An exposed β-strand poses a double problem: its backbone needs hydrogen-bond partners, while the greasy and charged side chains around it each need a suitable neighbor. This site on coenzyme PQQ synthesis protein D (PqqD) from Actinomycetes presents such a strand, with a sheet on one side and helices on the other. Every structure and outcome here is a model's prediction, untested by experiment.

The target sequence is: MEAMSKIALASHVVCRNTSGSLRMLFDRDKGVMYELNESASSVVGLLAERPQTLEELLDALTQEYDAPRNVLAEDVALLIEDFRNAGLVEVETVNREA

The starting 83-residue minibinder is: NEALELLEAFEEELEEEEISEERLFRLMRRFMAKLGYDFKFYRVYMGRVDEFEEEEGEEGSYTEEELRRIGREFIEILREILQ

Co-folded model of the target and the binder:
């Protein structure tokens, strides 16, 4: 995933805060509900504010979590790939340079 | 309308004394089926980060308070959809 790629929640996804920092996603097209744990909720919360690059996500998450940046990067990348495959996020490269 | 009446019934059932994960999700599936959805529910974790944050004890179960909040937020999602 390129550092310039933007990650955004798909337009058909509803995000709501359930308890404390916890969030749920609802896919309006498929009728599927996702309940997120605290760490996954932090990632989705950032995306719900605006589209983000991976670096922007990691910059914010390293301020909240003691996990090393490389551990955060691995988990976030896996989460985004899973969400993209499920249709919950869209990833677009903002700039192309040959 | 009929969808809103069903939502009110769901709200009343949610406030009853007994609530379990099985009962809550059975109720949620029943209401989503009446709206034409094949409702599914998944939990999502970031496993390696969670190990550093010591979140192991929360996997696989919900407290009663958590179940009621899930139900309330589900109701609010339905209200948004039914508008």
């Amino acid at each position: 995933m390129e550092a310039m790629s933007k990650i955004a929640l798909a337009s058909h996804v509803v995000c709501r805060n359930t308890s404390g920092s916890l969030r749920m996603l609802f896919d309006r097209d498929k009728g599927v509900m996702y309940e997120l744990n605290e760490s996954a909720s932090s990632v989705v919360g950032l995306l719900a504010e605006r589209p983000q690059t991976l670096e922007e996500l990691l910059d914010a998450l390293t301020q909240e979590y003691d996990a090393p940046r490389n551990v955060l990067a691995e988990d976030v990348a896996l989460l985004i790939e899973d969400f993209r495959n499920a249709g919950l996020v869209e990833v677009e490269t903002v700039n192309r340079e040959a | 309308n009929e969808a809103l009446e069903l939502l009110e019934a769901f709200e009343e059932e949610l406030e009853e004394e007994e609530i379990s994960e099985e009962r809550l999700f059975r109720l949620m599936r029943r209401f989503m089926a009446k709206l034409g959805y094949d409702f599914k529910f998944y939990r999502v974790y970031m496993g390696r980060v969670d190990e550093f944050e010591e979140e192991e004890g929360e996997e696989g179960s919900y407290t009663e308070e958590e179940l009621r909040r899930i139900g309330r937020e589900f109701i609010e999602i339905l209200r948004e959809i039914l508008q």

Each round makes replacements in the baseline, the best binder so far. Initially, binder K40, Y42 and V44 pair with the target's backbone from G31 to N37, and the binder's third helix lies on the target's sheet.

Round 1 tries F41M+R48F+F52G. In the pairing strand, F41 touches target M33 and E35; in the second strand, R48 forms a salt bridge with target E74; loop residue F52 rests on target A67, P68 and V71. The calculation is indifferent, and the baseline stays. M41 keeps the same partners, F48 finds target Y65 and L72, and G52 has no lasting contact. New backbone hydrogen bonds from binder M46 may offset the losses.

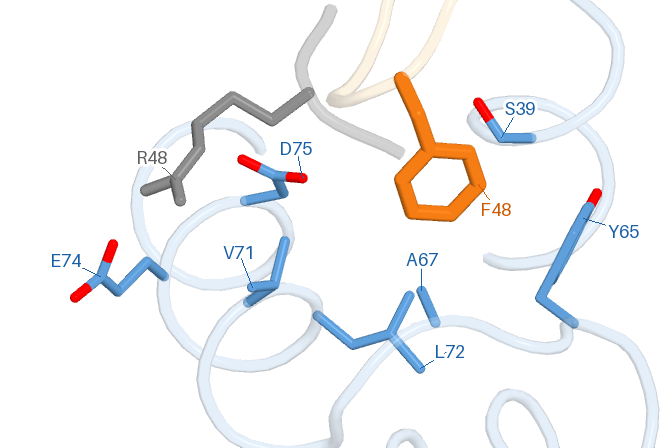
R48F near target Y65, L72 and E74, with the old side chain gray, the new one orange and target residues blue. These views use one predicted model apiece and draw its polar contacts as dashes; only those that persist from model to model count as bonds in the text.

Round 2 tests M32Y, where the binder's second helix meets target F26. The design is less likely to bind, by the model, and is dropped. No reliable complex emerges, but a rigid ring may fit poorly where flexible methionine sat.

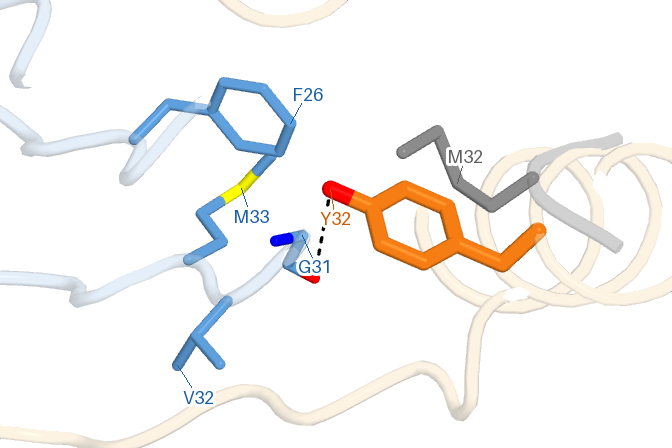
M32Y beside target F26 and M33.

Round 3 combines M32R+F41M+R48Q, changing residues that contact target F26, M33 and E35, and E74 and D75, respectively. The result is a predicted loss, with no dependable structure. A second setback involving M32 suggests that methionine matters there, though the other replacements could contribute.

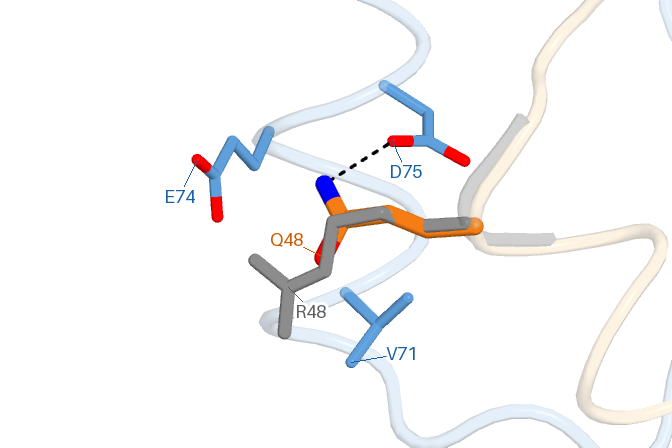
R48Q near target V71, E74 and D75.

Round 4 makes M46D+D50I. Loop residue M46 nestles against the target's helices, including V43, V76 and L79, while D50 hydrogen-bonds to target N37 and S39. Predicted affinity is about the same, so neither is kept. D46 only grazes target N37, and I50 has no stable partner. The contacts do not explain why losing this packing costs so little.

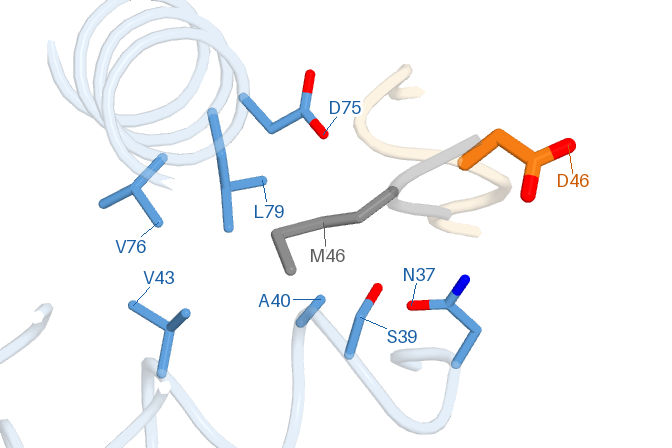
M46D among target N37, V43, V76 and L79.

In round 5, F52L+Y62F+I70M alters the ring beside target P68, a loop tyrosine hydrogen-bonded to target E35, and a third-helix residue brushing target M24 and E35. The model sees no real difference, and the baseline stands. L52 touches target A67, F62 meets target L22, and M70 reaches target T18 and S19. Fresh packing may compensate for the lost hydrogen bond.

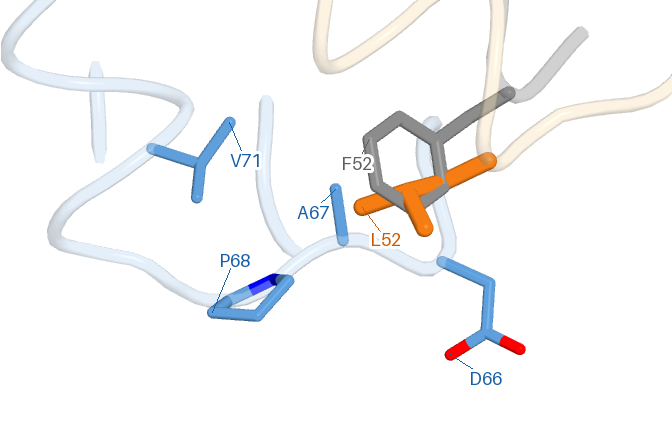
F52L beside target A67, P68 and V71.

Round 6 introduces M32F+M46F+I77F. M32 lies on target F26, M46 on the target's helices, and third-helix I77 on target R16, F26 and M33. The set is disfavored by the calculation, which cannot place the binder with confidence. Crowding by the added rings is plausible, but no single one can be blamed.

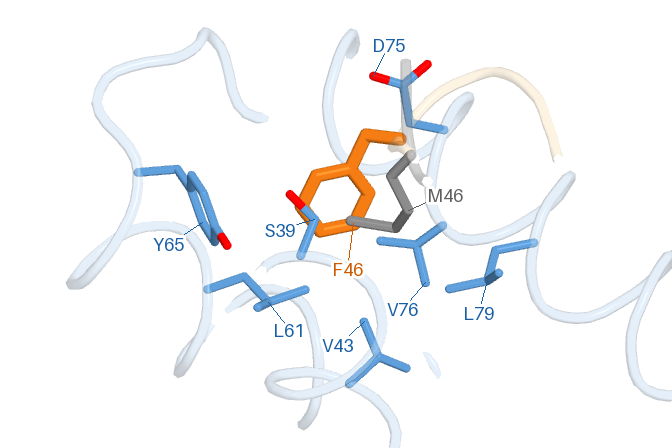
M46F among target S39, V43, V76 and L79.

Round 7 applies M46T+I70W+I81F to the same loop methionine, the light contact with target M24 and E35, and a third-helix contact with target F26. This is expected to reduce affinity and is set aside. The binding geometry is uncertain; perhaps two larger side chains keep the helix from seating.

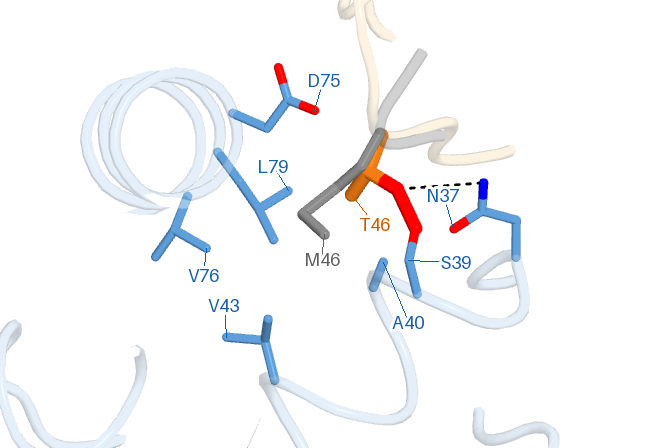
M46T near target S39, V43 and L79.

Round 8 adds a hydroxyl through F39Y, in the loop before the pairing strand, where F39 touches target M33. This brings a predicted gain and becomes the baseline. Y39 hydrogen-bonds to target E35 and also reaches target M24. The binder shifts, bringing its F25 and M28 into contact while its Y37 loses a hydrogen bond to target R28. The benefit could come from the new bond, the repositioning or both.

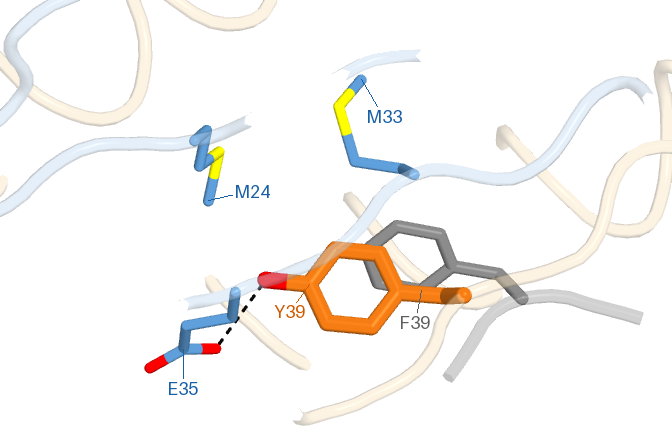
F39Y near target M24, M33 and E35, with the old binder overlaid on the new pose.

Round 9 tries Y39F+E73A+L78M, removing that hydroxyl and changing two third-helix residues: E73, salt-bridged to target R16, and L78, which scarcely reaches target M33. The calculation favors the combination, and it is carried forward. F39 again touches only target M33, A73 sits against target T18 and M24, and M78 reaches target F26. The binder shifts again, and its Y37 regains the bond to target R28. Since only E73A+L78M now differs from the start, that pair accounts for the net advance, possibly by seating the helix better.

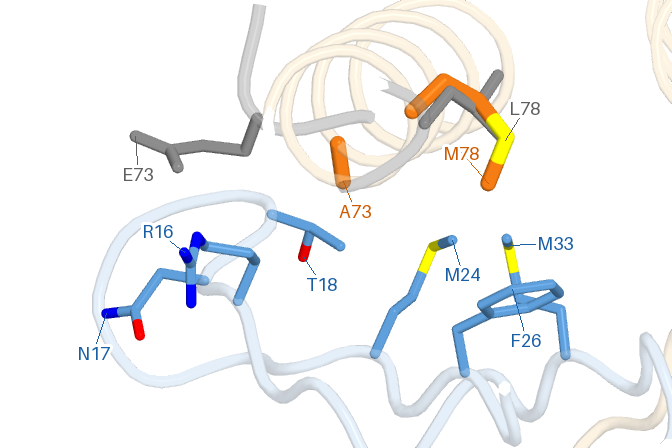
E73A and L78M near target R16, T18, M24 and F26.

Round 10 tests M46L+D50T+F52L. M46 still lies against the target's helices, but D50 and F52 now have no consistent partners. Predicted binding hardly moves, and the baseline is retained. L46 preserves most of the packing while T50 and L52 remain unengaged, which probably explains the tie.

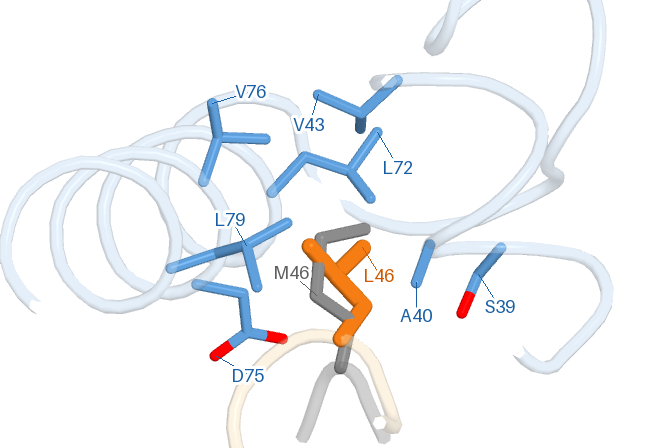
M46L among target S39, D75, V76 and L79.

Round 11 makes G47H+V49Q+I77W. Loop residue G47 skims target D75, second-strand V49 has no regular contact, and I77 covers target V14, R16, M24 and F26. A large predicted loss follows. H47 meets target A67, Q49 stays unengaged, and W77 adds target L25 and M33, but the binder moves and its Y37 leaves target R28 and K30. Tryptophan's bulk may force that movement: a side chain can gain contacts while the whole design suffers.

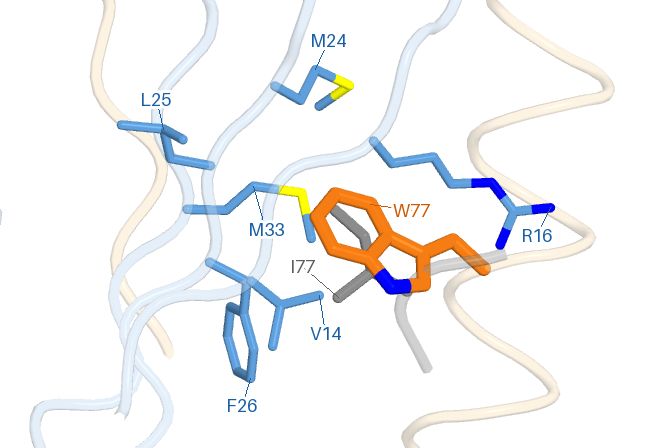
I77W against target V14, R16, M24 and F26.

Round 12 examines M46F alone, at the contact with target S39, V43, D75, V76 and L79. It is neutral in the calculation and is not adopted. F46 keeps those neighbors and adds target A40. This tolerance points toward M32F or I77F as the trouble in round 6, although the baseline has since changed.

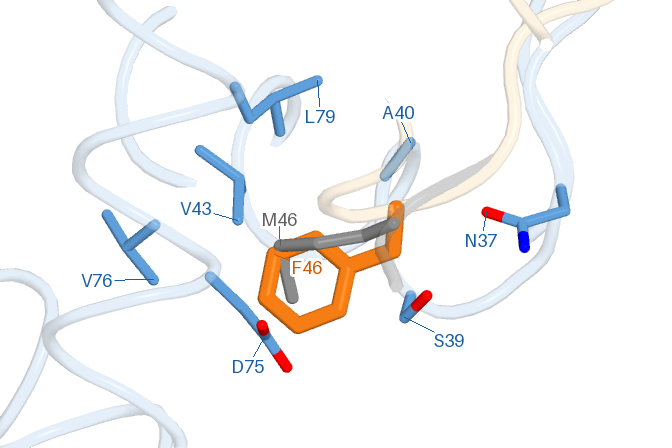
M46F beside target A40, V43, V76 and L79.

Round 13 combines F41L+R43E+F74I. F41 contacts target M24, M33 and E35, its strand neighbor R43 forms a salt bridge with that glutamate, and third-helix F74 touches target M33. By the model, this design is far less likely to bind. No trustworthy arrangement is found, but repulsion between binder E43 and target E35 is a reasonable suspect, as is the removal of two rings.

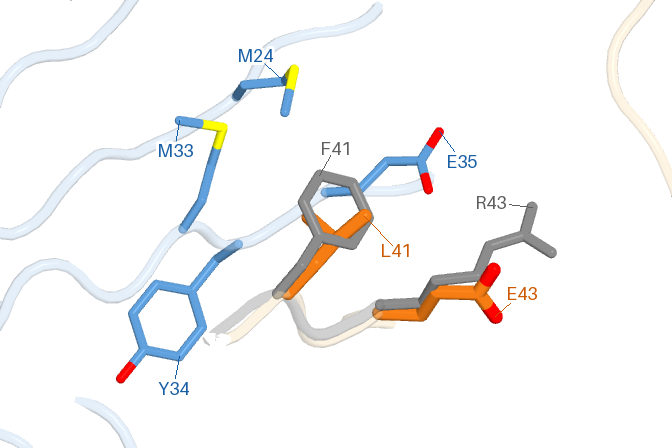
F41L and R43E near target M24, M33 and E35.

Round 14 introduces Y42I+D50H+I77Y. Y42 pairs with the target strand and rests on its V32 and Y34, D50 is unengaged, and I77 lies on the target's sheet. The calculation strongly disfavors the set and yields no convincing complex. Every design with an aromatic residue at binder position 77 has fared worse, suggesting limited room, though none isolates it.

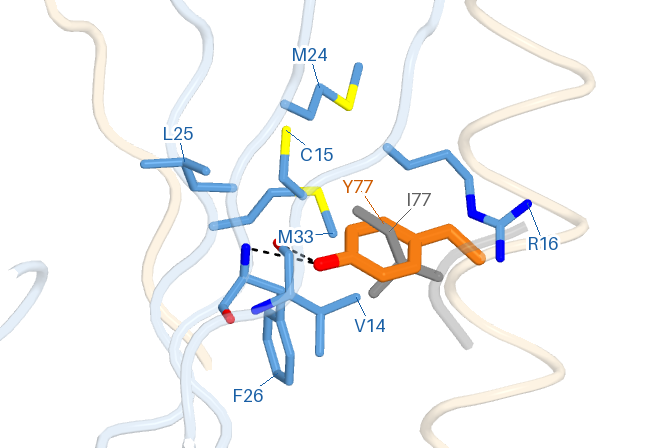
I77Y near target V14, R16, M24 and F26.

In round 15, R48K+R69Q+I70F changes residues touching target V71, T18 and S19, and M24 and E35, respectively. It is expected to reduce affinity sharply. K48 loses contact, Q69 hydrogen-bonds to target S19, and F70 keeps the same neighbors. These modest differences leave the size of the loss unexplained.

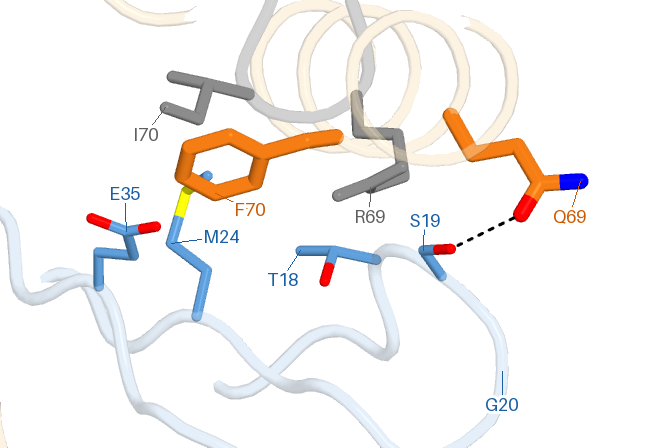
I70F and R69Q near target T18, S19, M24 and E35.

Round 16 tries E21M+E80H. Second-helix E21 makes no persistent contact, while third-helix E80 forms a salt bridge with target R16. The pair is expected to enhance affinity and joins the baseline. H80 hydrogen-bonds to that arginine and packs against both it and target V14. M21 remains without a partner, so histidine's blend of polarity and packing is the likelier cause, though removing two negative charges could also matter.

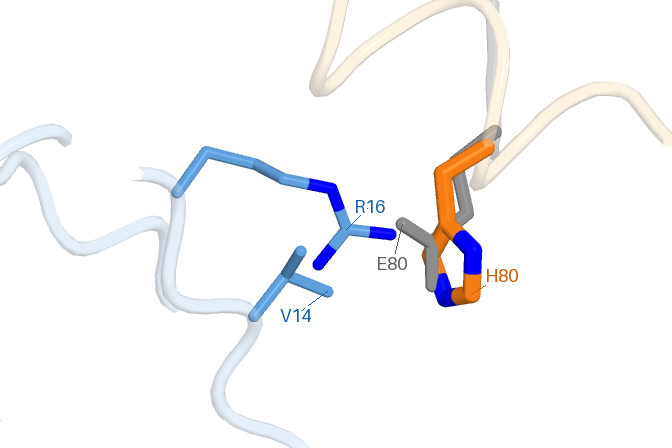
E80H beside target V14 and R16.

Round 17 makes D38N+K40R+F41A. Loop residue D38 grazes target G31, K40 pairs with the backbone of target G31 and M33, and F41 lies over target M33 and E35. The predicted loss is large. N38 is unengaged, R40 lacks the bond to target G31, and A41 touches only target M33. Shrinking the ring to a methyl group probably leaves a gap that methionine, in round 1, could still fill.

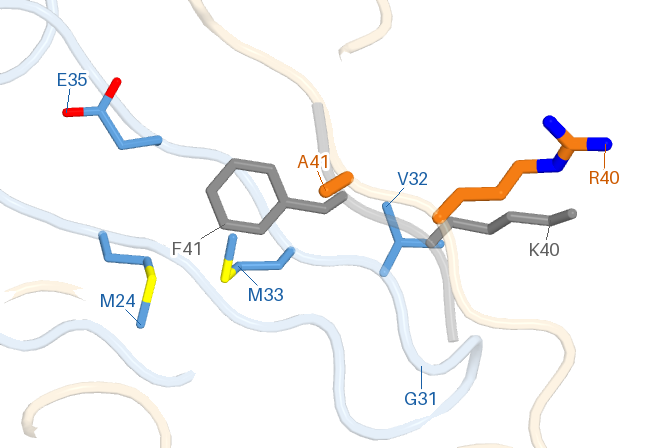
K40R and F41A along target G31, V32, M33 and E35.

Round 18 tests F41Y+Y62R+I81V. F41 touches target M33 and E35, Y62 hydrogen-bonds to that glutamate, and I81 contacts target F26 and R28. The model rates this design more likely to bind, making it the baseline. Target E35 now receives a hydrogen bond from Y41 and a salt bridge from R62, while V81 keeps its packing and adds a backbone hydrogen bond to target R28. Better pairing of the glutamate is a plausible reason, although the replacements are not tested separately.

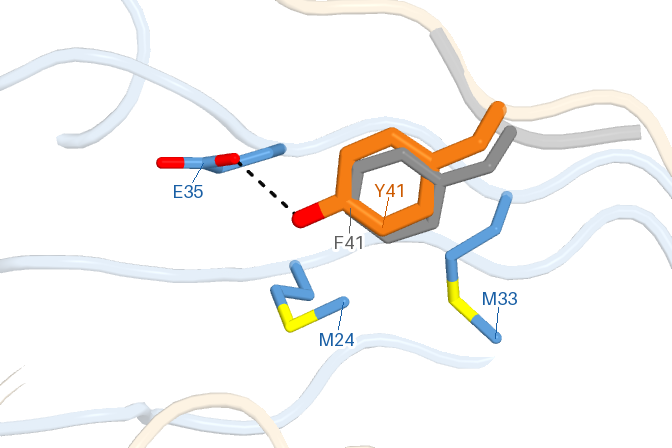
F41Y beside target M24, M33 and E35.

Round 19 applies K40R+Y42F+V49M. K40 and Y42 pair with the target strand and touch its V32, while V49 only just reaches target D82. The outcome is a predicted gain, and all three are kept. R40 makes backbone bonds to target G31 and M33, F42 preserves tyrosine's contacts, and M49 extends to target Y34, D82 and F83. That added packing may be the main benefit. The presence of K40R here also argues against it as the sole cause of the loss in round 17.

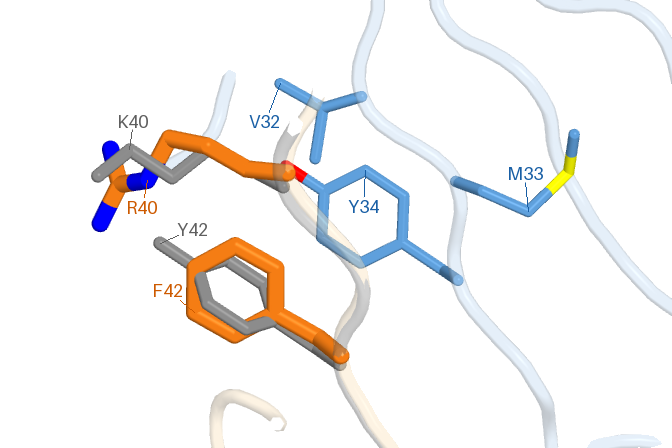
Y42F and K40R along target V32, M33 and Y34.

The best design overall carries E21M+K40R+F41Y+Y42F+V49M+Y62R+E73A+L78M+E80H+I81V. Its interface is confidently modelled, and it is predicted to be far more likely to bind than the starting design.

Its sequence is: NEALELLEAFEEELEEEEISMERLFRLMRRFMAKLGYDFRYFRVYMGRMDEFEEEEGEEGSRTEEELRRIGRAFIEIMRHVLQ

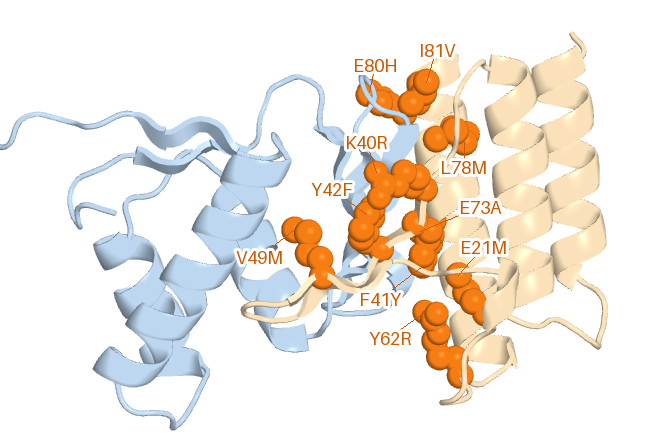
The final complex, with the target pale blue, the binder pale orange and side chains that differ from the start as orange spheres.

Against this target, the predictions favor a binder strand whose positions 40, 42 and 44 pair with the exposed backbone, with aromatic rings at 41 and 42. They favor hydrogen-bond donors and positive charge around target E35, supplied by binder Y41, R43 and R62. Over target F26 and M33, the preferred design keeps a largely hydrophobic cover of binder M32, Y37, F39, F74, I77, M78 and V81. It also has a small residue at 73, a histidine at 80 beside target R16, and a long nonpolar side chain at 49 reaching target Y34 and F83. Binder position 46 tolerates quite different side chains, and changes at 50 and 52 bring no evident benefit.

The calculations argue against replacing binder M32 with a ring or a charge, putting an aromatic residue at 77, cutting 41 down to alanine, or placing an acid at 43. Most of these preferences are inferred from grouped replacements, so they are firmer for the combinations than for any one side chain.